# A minibinder against Acidithiobacillus FliJ

The target was the flagellar protein FliJ from Acidithiobacillus.

Target sequence: MRPETLKLLQAVATRKVQITAQQAAEQQRRLQQATAHEVLFLQHAAKLEVRTRQWLDQDSGCPTHLLLGAQHFHKAMHTALDLQHSTILHLQETQAIAAATAGAAQRLQRQIMHLFTQQQQGEASTQRQQEQRLNDNLCTRPRVTQQ

Starting binder: MKEKKKAIKLLKEIAEELEELLKLAEDYNKDTKEDDSKNLKKIIKILKKALKFFKDELDAQKEALE

Predicted starting complex, target first:
Amino acid sequence: MRPETLKLLQAVATRKVQITAQQAAEQQRRLQQATAHEVLFLQHAAKLEVRTRQWLDQDSGCPTHLLLGAQHFHKAMHTALDLQHSTILHLQETQAIAAATAGAAQRLQRQIMHLFTQQQQGEASTQRQQEQRLNDNLCTRPRVTQQ
Amino acid sequence: MKEKKKAIKLLKEIAEELEELLKLAEDYNKDTKEDDSKNLKKIIKILKKALKFFKDELDAQKEALE
């Protein structure tokens, strides 16, 4: 492969690795933030469920409008928990795609760097062989000494 | 009397937990891109309606006790 073409491929691959790595890091941060939020949300929601049940189980009886309100609240909280979970699933999928894209870019960059290293090693080997032939010729030539 | 004071305490605790949930959701919404905030805005609306329900009932039970 021509050296200028390999150099261009290396530059493009390096830029793509940088861009995709930044995108993957952003998606991981979004998922981590959403996951931390879900933990706290679930803790508070569990406390709400306990307190609401205690409120409805009081000995004084519960009017019908309060029972209906509590039923609507329970359904609404279930919907909120479903929405929270759906957000996590979406972010998990988005993060997985970004990570796979960054991995593919990294694998391509390594392939290009391997080709670059092979080209440099071949050039270095050729240069050492040429230098050895020159040194051998100089060592076998008699030297005329003058004063 | 004792039962009504217990009911008012429970309603206060429920409202306080809903306020904590609402603050949690609103703080998270500030940090979230618009594309991701659709579900979160629905959750915030749900929590605001629930908080109003329990605060209205708390006020009603306080007035009945007084």
């Amino acid at each position: 492969m021509r050296p200028e073409t390999l150099k261009l491929l290396q530059a493009v691959a390096t830029r793509k690795v940088q861009i995709t790595a930044q995108q993957a890091a952003e998606q991981q941060r979004r998922l981590q933030q959403a996951t931390a939020h879900e933990v706290l949300f679930l803790q508070h929601a569990a406390k709400l469920e306990v307190r609401t049940r205690q409120w409805l189980d009081q000995d004084s009886g519960c009017p019908t409008h309060l029972l209906l309100g509590a039923q609507h609240f329970h359904k609404a909280m279930h919907t909120a928990l479903d929405l929270q979970h759906s957000t996590i699933l979406h972010l998990q999928e988005t993060q997985a795609i970004a990570a796979a894209t960054a991995g593919a870019a990294q694998r391509l960059q390594r392939q290009i760097m391997h080709l670059f290293t092979q080209q440099q090693q071949g050039e270095a080997s050729t240069q050492r062989q040429q230098e050895q032939r020159l040194n051998d010729n100089l060592c076998t030539r008699p030297r005329v000494t003058q004063q | 009397m004792k039962e009504k004071k217990k009911a008012i305490k429970l309603l206060k605790e429920i409202a306080e937990e809903l306020e904590e949930l609402l603050k949690l959701a609103e703080d998270y919404n500030k940090d979230t891109k618009e594309d991701d905030s659709k579900n979160l805005k629905k959750i915030i609306k749900i929590l605001k309606k629930a908080l109003k329900f329990f605060k209205d009932e708390l006020d009603a039970q306080k007035e009945a006790l007084e």

Every structure and binding outcome described here was predicted by computation, not measured.

## Along the binder's helices

The first mutant, E20Y/D31R/F54M, left predicted binding about where it was. Binder Tyr20 lay against target His44 as the glutamate had, and Arg31, like the aspartate, only grazed target Gln33. Met54 kept the phenylalanine's contacts with target Trp55 and Phe73, so a flexible nonpolar chain seemed an adequate substitute. The starting design remained the running best.

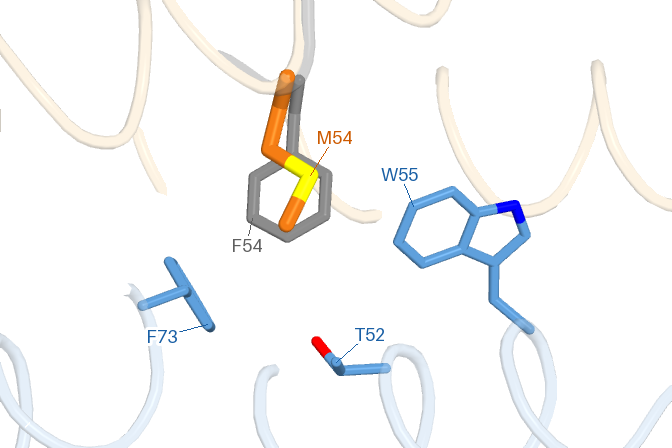
F54M beside target Thr52, Trp55 and Phe73, with the old side chain in gray, the new one in orange and target residues in blue. Only one of the repeated predictions is pictured each time, with dashes for its possible hydrogen bonds; the discussion ignores those that don't recur across predictions.

Y28M was a poorer predicted binder and was dropped. Binder Tyr28 had rested against target Gln33, Ala34 and His37, and methionine no longer reached Gln33. Nearby, binder Asp36 traded its salt bridge with target Arg30 for a hydrogen bond to His90. A thin chain probably covered this patch less well than a flat ring.

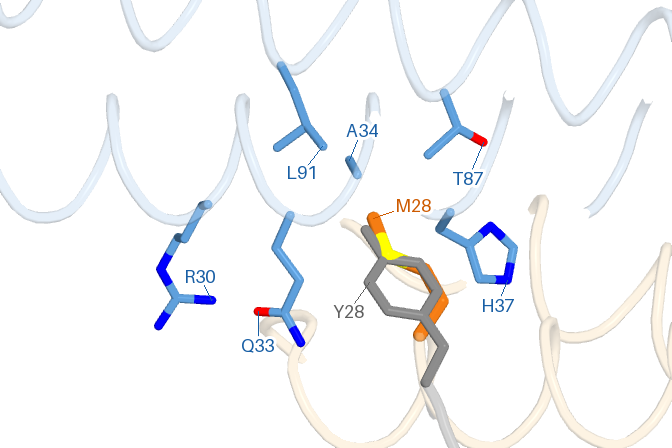
Y28M with target Arg30, Gln33, Ala34, His37, Thr87 and Leu91.

E13Y/E17F/L24N brought a large predicted loss, and the binder could not be placed reliably. In the running best, binder Glu13 formed a salt bridge with target Arg51, Glu17 hydrogen-bonded to target His44 while lying along Lys47 and Leu48, and Leu24 touched target His37, Leu40 and Phe41. The swaps removed acids from a basic stretch and put an amide on a largely nonpolar patch; either could have hurt.

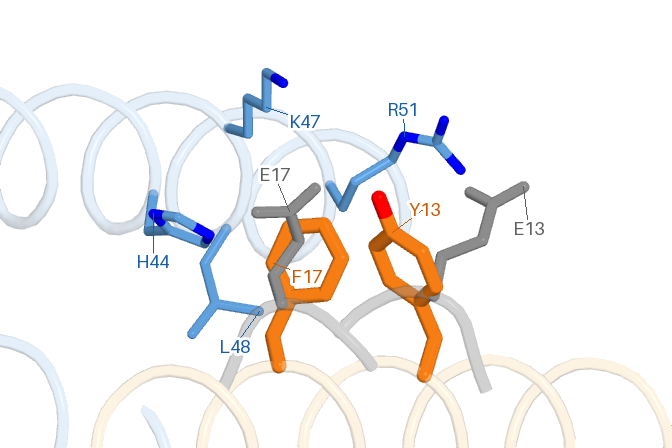
E17F and E13Y with target His44, Lys47, Leu48 and Arg51.

## Around the target's Trp55

L11I made no appreciable difference to the modelled interface and was not kept. Isoleucine met target Trp55 as leucine had, although binder Ile14 lost touch with target Leu48. Either aliphatic shape apparently suited the indole.

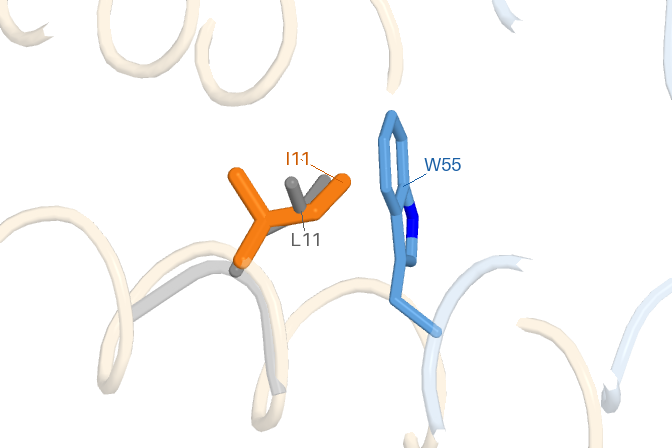
L11I next to target Trp55.

With I14F, computed binding went up. Binder Ile14 had touched target Leu48 and Arg51; phenylalanine kept these and extended to Thr52, Trp55 and Phe73. The larger ring plausibly filled space between the target's helices and found aromatic partners there. This mutant became the running best.

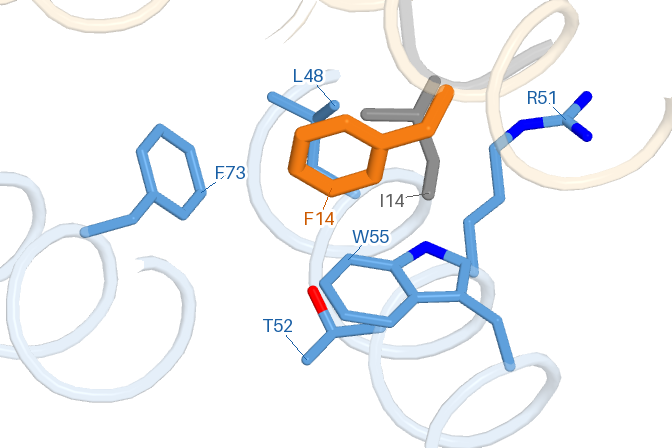
I14F among target Leu48, Arg51, Thr52, Trp55 and Phe73.

## From the target's Arg51 to its His37

The modelled interface deteriorated sharply with E13D/I43K/F54V. The shorter binder Asp13 lost the salt bridge to target Arg51, and Val54 gave up the phenylalanine's contacts with target Trp55, Leu66 and Phe73. Ile43 had nestled among target Phe41, Ala80, Leu83 and Gln84; lysine hydrogen-bonded to His37 and Gln84 but left Leu83, and binder Asn39 lost its hydrogen bonds to the target. A charge in nonpolar surroundings and an undersized valine were both plausible causes.

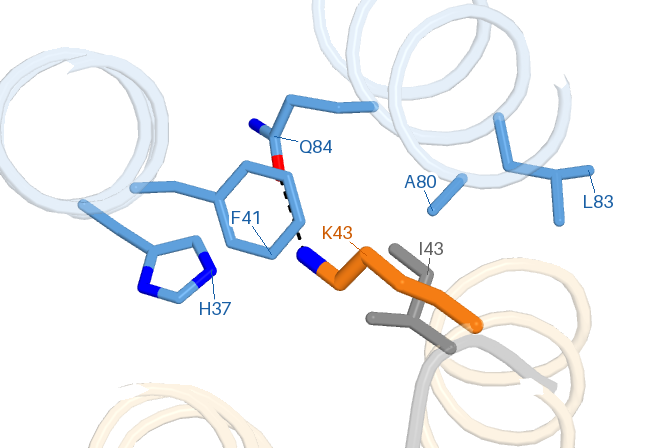
I43K with target His37, Phe41, Ala80, Leu83 and Gln84.

L24N/Y28L/D36N was computed to be strongly unfavorable, with no dependable binding mode. It took away binder Leu24's nonpolar surface, the Tyr28 ring with its hydrogen bond to the backbone of target Ala34, and the charge that paired Asp36 with target Arg30. All of these served the same end of the interface, so their effects could not be separated.

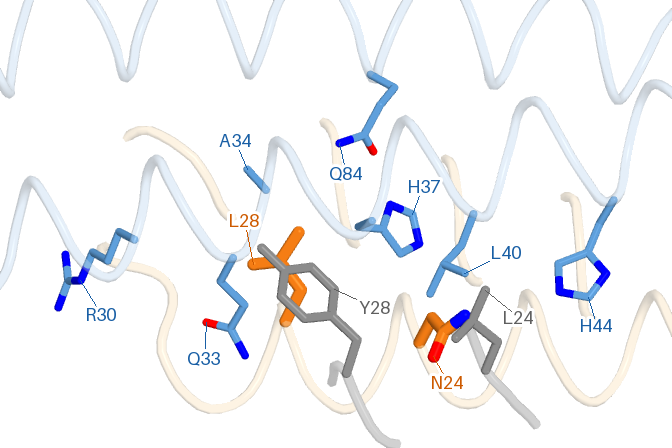
Y28L and L24N with target Arg30, Gln33, Ala34, His37, Leu40, His44 and Gln84.

E17W/Y28F/F53H was a far poorer predicted binder, and its position on the target was uncertain. Tryptophan replaced the binder acid that bonded to target His44, Phe28 lacked tyrosine's hydroxyl, and a more polar histidine replaced the ring lying over target Gly69. Any of these might have contributed.

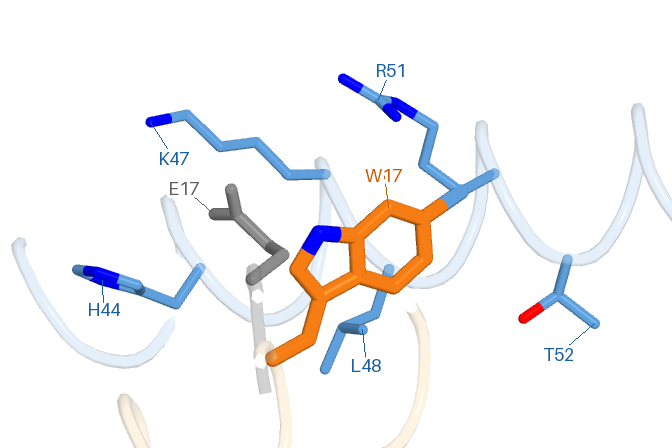
E17W with target His44, Lys47, Leu48, Arg51 and Thr52.

Computed binding went down steeply for E13Q/E17Y/L40S. Binder Gln13 held target Arg51 by a hydrogen bond in place of the salt bridge. Tyr17 still lay along target Lys47 and Leu48 but lost the bond to His44, which binder Glu20 took over. Serine at binder position 40 gave up leucine's marginal contact with target His37. Every aromatic tried at position 17 had accompanied a large predicted loss, suggesting that the acid mattered, though it was never replaced alone.

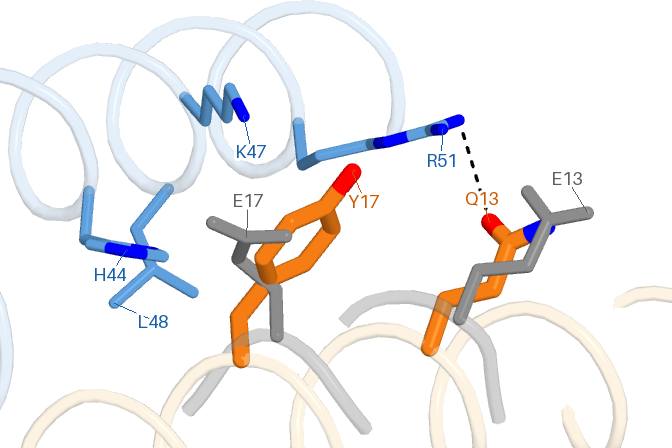
E17Y and E13Q with target His44, Lys47, Leu48 and Arg51.

D35F was neutral for predicted binding. Neither side chain at binder position 35 made lasting contact with the target, so the ring presumably had nothing to bury itself against. The I14F design remained the running best.

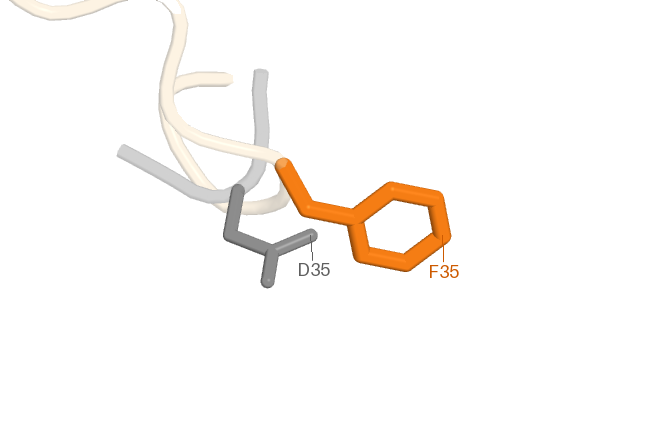
D35F, with no target residue close enough to be drawn.

## Around the target's Phe41 and Met77

M1S/F14I/L21F gave a predicted gain. Binder residue 1 stayed clear of the target, and the restored Ile14 retreated to target Arg51 alone. Leu21 had touched target Phe41 and His44, whereas Phe21 also reached Ala45, Leu48 and Met77. Binder Ala25 and Leu40 also closed onto target Phe41. Fuller packing around the new ring was the likeliest explanation, although no mutant isolated it. All three swaps were carried into the new running best.

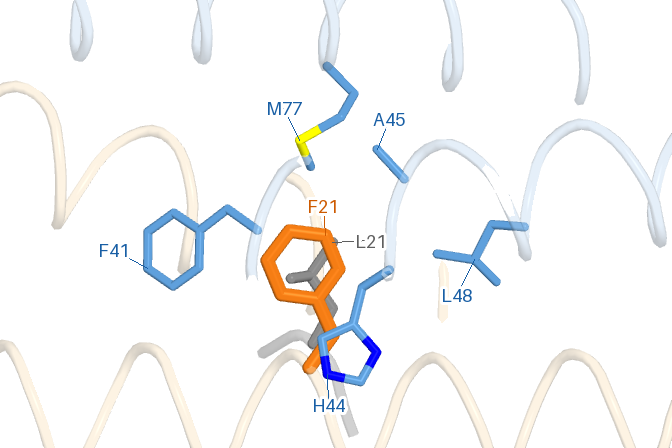
L21F among target Phe41, His44, Ala45, Leu48 and Met77.

Y28W produced a large predicted loss. Binder Tyr28 had covered target Gln33, Ala34, His37 and Phe41; tryptophan left Gln33 and Ala34 for the target's Ala36 and Leu40. Binder Leu24 also lost target His37, and Ile43 lost target Gln84. Taken with the methionine result, this suggested a site that needed tyrosine's particular shape, and perhaps its hydroxyl, more than bulk.

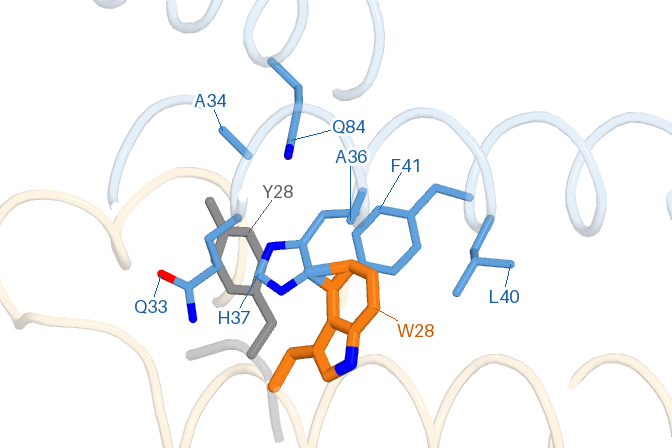
Y28W with target Gln33, Ala34, Ala36, His37, Leu40, Phe41 and Gln84.

Computed binding held roughly level with L47A/A50G/Q61M, which was not adopted. Shrinking binder Leu47 and Ala50 left only glancing contacts with target Met77 and Phe73, while Met61, like the glutamine, just brushed target Trp55. New contacts may have compensated, including binder Ile43 with target Leu81 and a salt bridge from binder Glu17 to target Arg51.

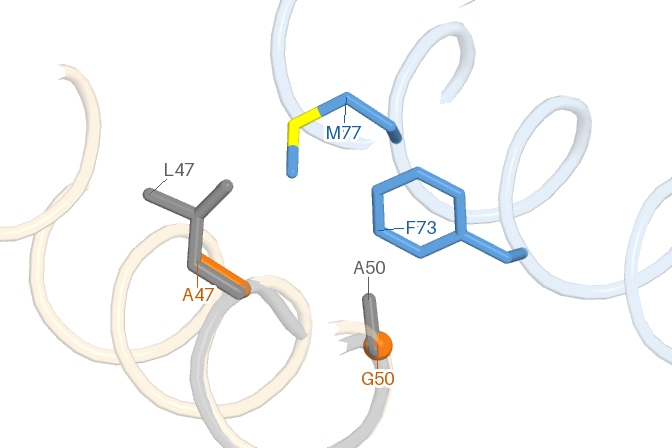
L47A and A50G with target Phe73 and Met77.

## Toward the ends of the binder's first helix

A7K was computed to be very unfavorable, and no trustworthy complex emerged. Binder Ala7 had sat at the rim, only just reaching target Trp55 and Gln58. Such faint contacts did not explain so large an effect.

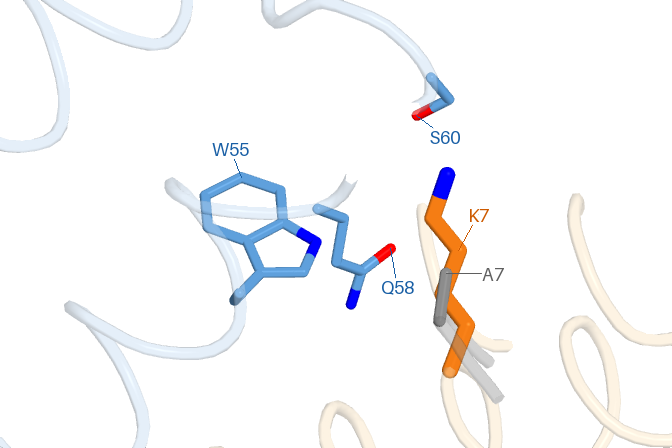
A7K near target Trp55, Gln58 and Ser60.

With L24A/L47A/Q61M, the modelled interface deteriorated badly. Alanine at binder position 24 lost target Leu40 and scarcely reached His37 and Phe41, and binder Phe21 slipped off target Leu48. Ala47 only skimmed target Met77, and Met61 made no lasting contact. Since L47A and Q61M had been tolerated alongside A50G, the missing Leu24 side chain was the leading suspect.

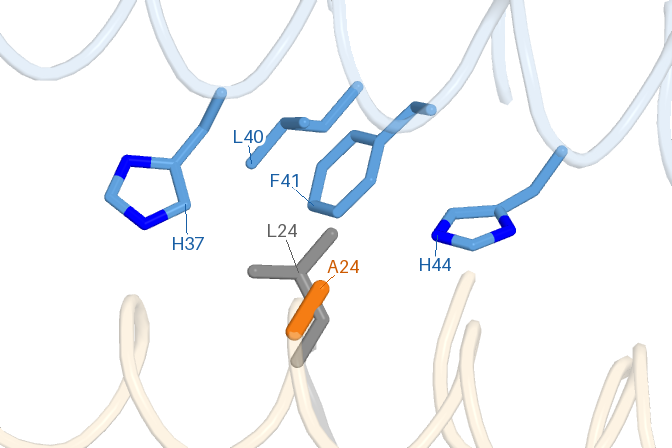
L24A with target His37, Leu40, Phe41 and His44.

A7K/E13G/T32D was about as good a predicted binder as the running best and did not replace it. Here binder Lys7 lay against target Gln58, and position 32 stayed off the target. Gly13 gave up the salt bridge to target Arg51, but binder Glu17 formed one instead, perhaps making up for it. The contacts did not show why lysine was tolerated here and not alone.

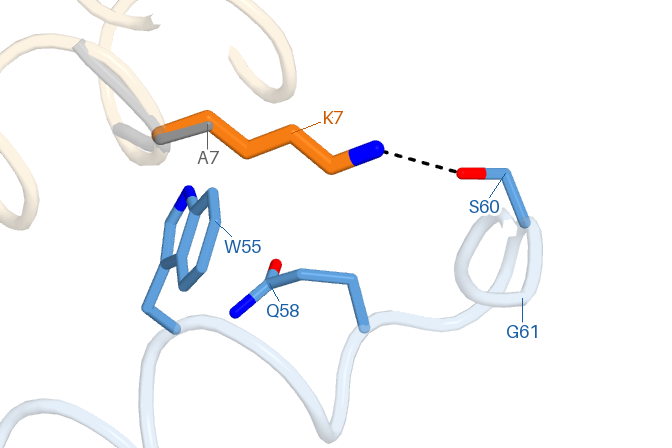
A7K with target Trp55, Gln58, Ser60 and Gly61.

## What the target wants

The best design overall came from M1S/F14I/L21F. It differed from the start only by M1S/L21F, was a better predicted binder, and had a confidently modelled interface.

Final binder: SKEKKKAIKLLKEIAEELEEFLKLAEDYNKDTKEDDSKNLKKIIKILKKALKFFKDELDAQKEALE

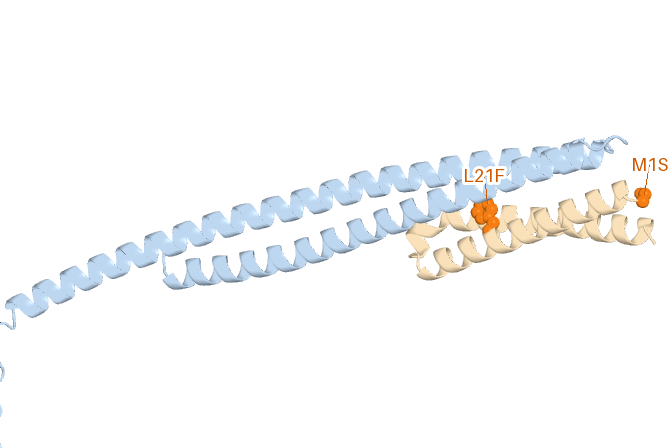
The final complex, with the target in pale blue, the binder in pale orange and side chains that differ from the start as orange spheres.

The predictions favored an aromatic ring on the binder's first helix reaching between the target's helices: Phe14 toward Trp55 and Phe73 or, in the best design, Phe21 toward Phe41 and Met77. The two were never tried together. They also favored binder Tyr28 over target Ala34 and His37, and, on evidence from combined swaps, Leu24 and Ile43 as nonpolar neighbors of target Phe41. Beside target Trp55, either leucine or isoleucine served at binder position 11, and phenylalanine or methionine at 54.

Among polar contacts, the models favored keeping an acid within reach of target Arg51, with binder Glu17 appearing less dispensable than Glu13. The best design also retained binder Asp36 against target Arg30 and Asn39 against Leu83 and Thr87.

The predictions argued most directly against methionine or tryptophan at binder position 28. With less certainty, they warned against small or polar residues at 24, aromatics at 17, lysine at 43 and valine at 54, while lysine at 7 was risky and depended on context. Adding a ring away from the target, as at 35, brought no predicted benefit.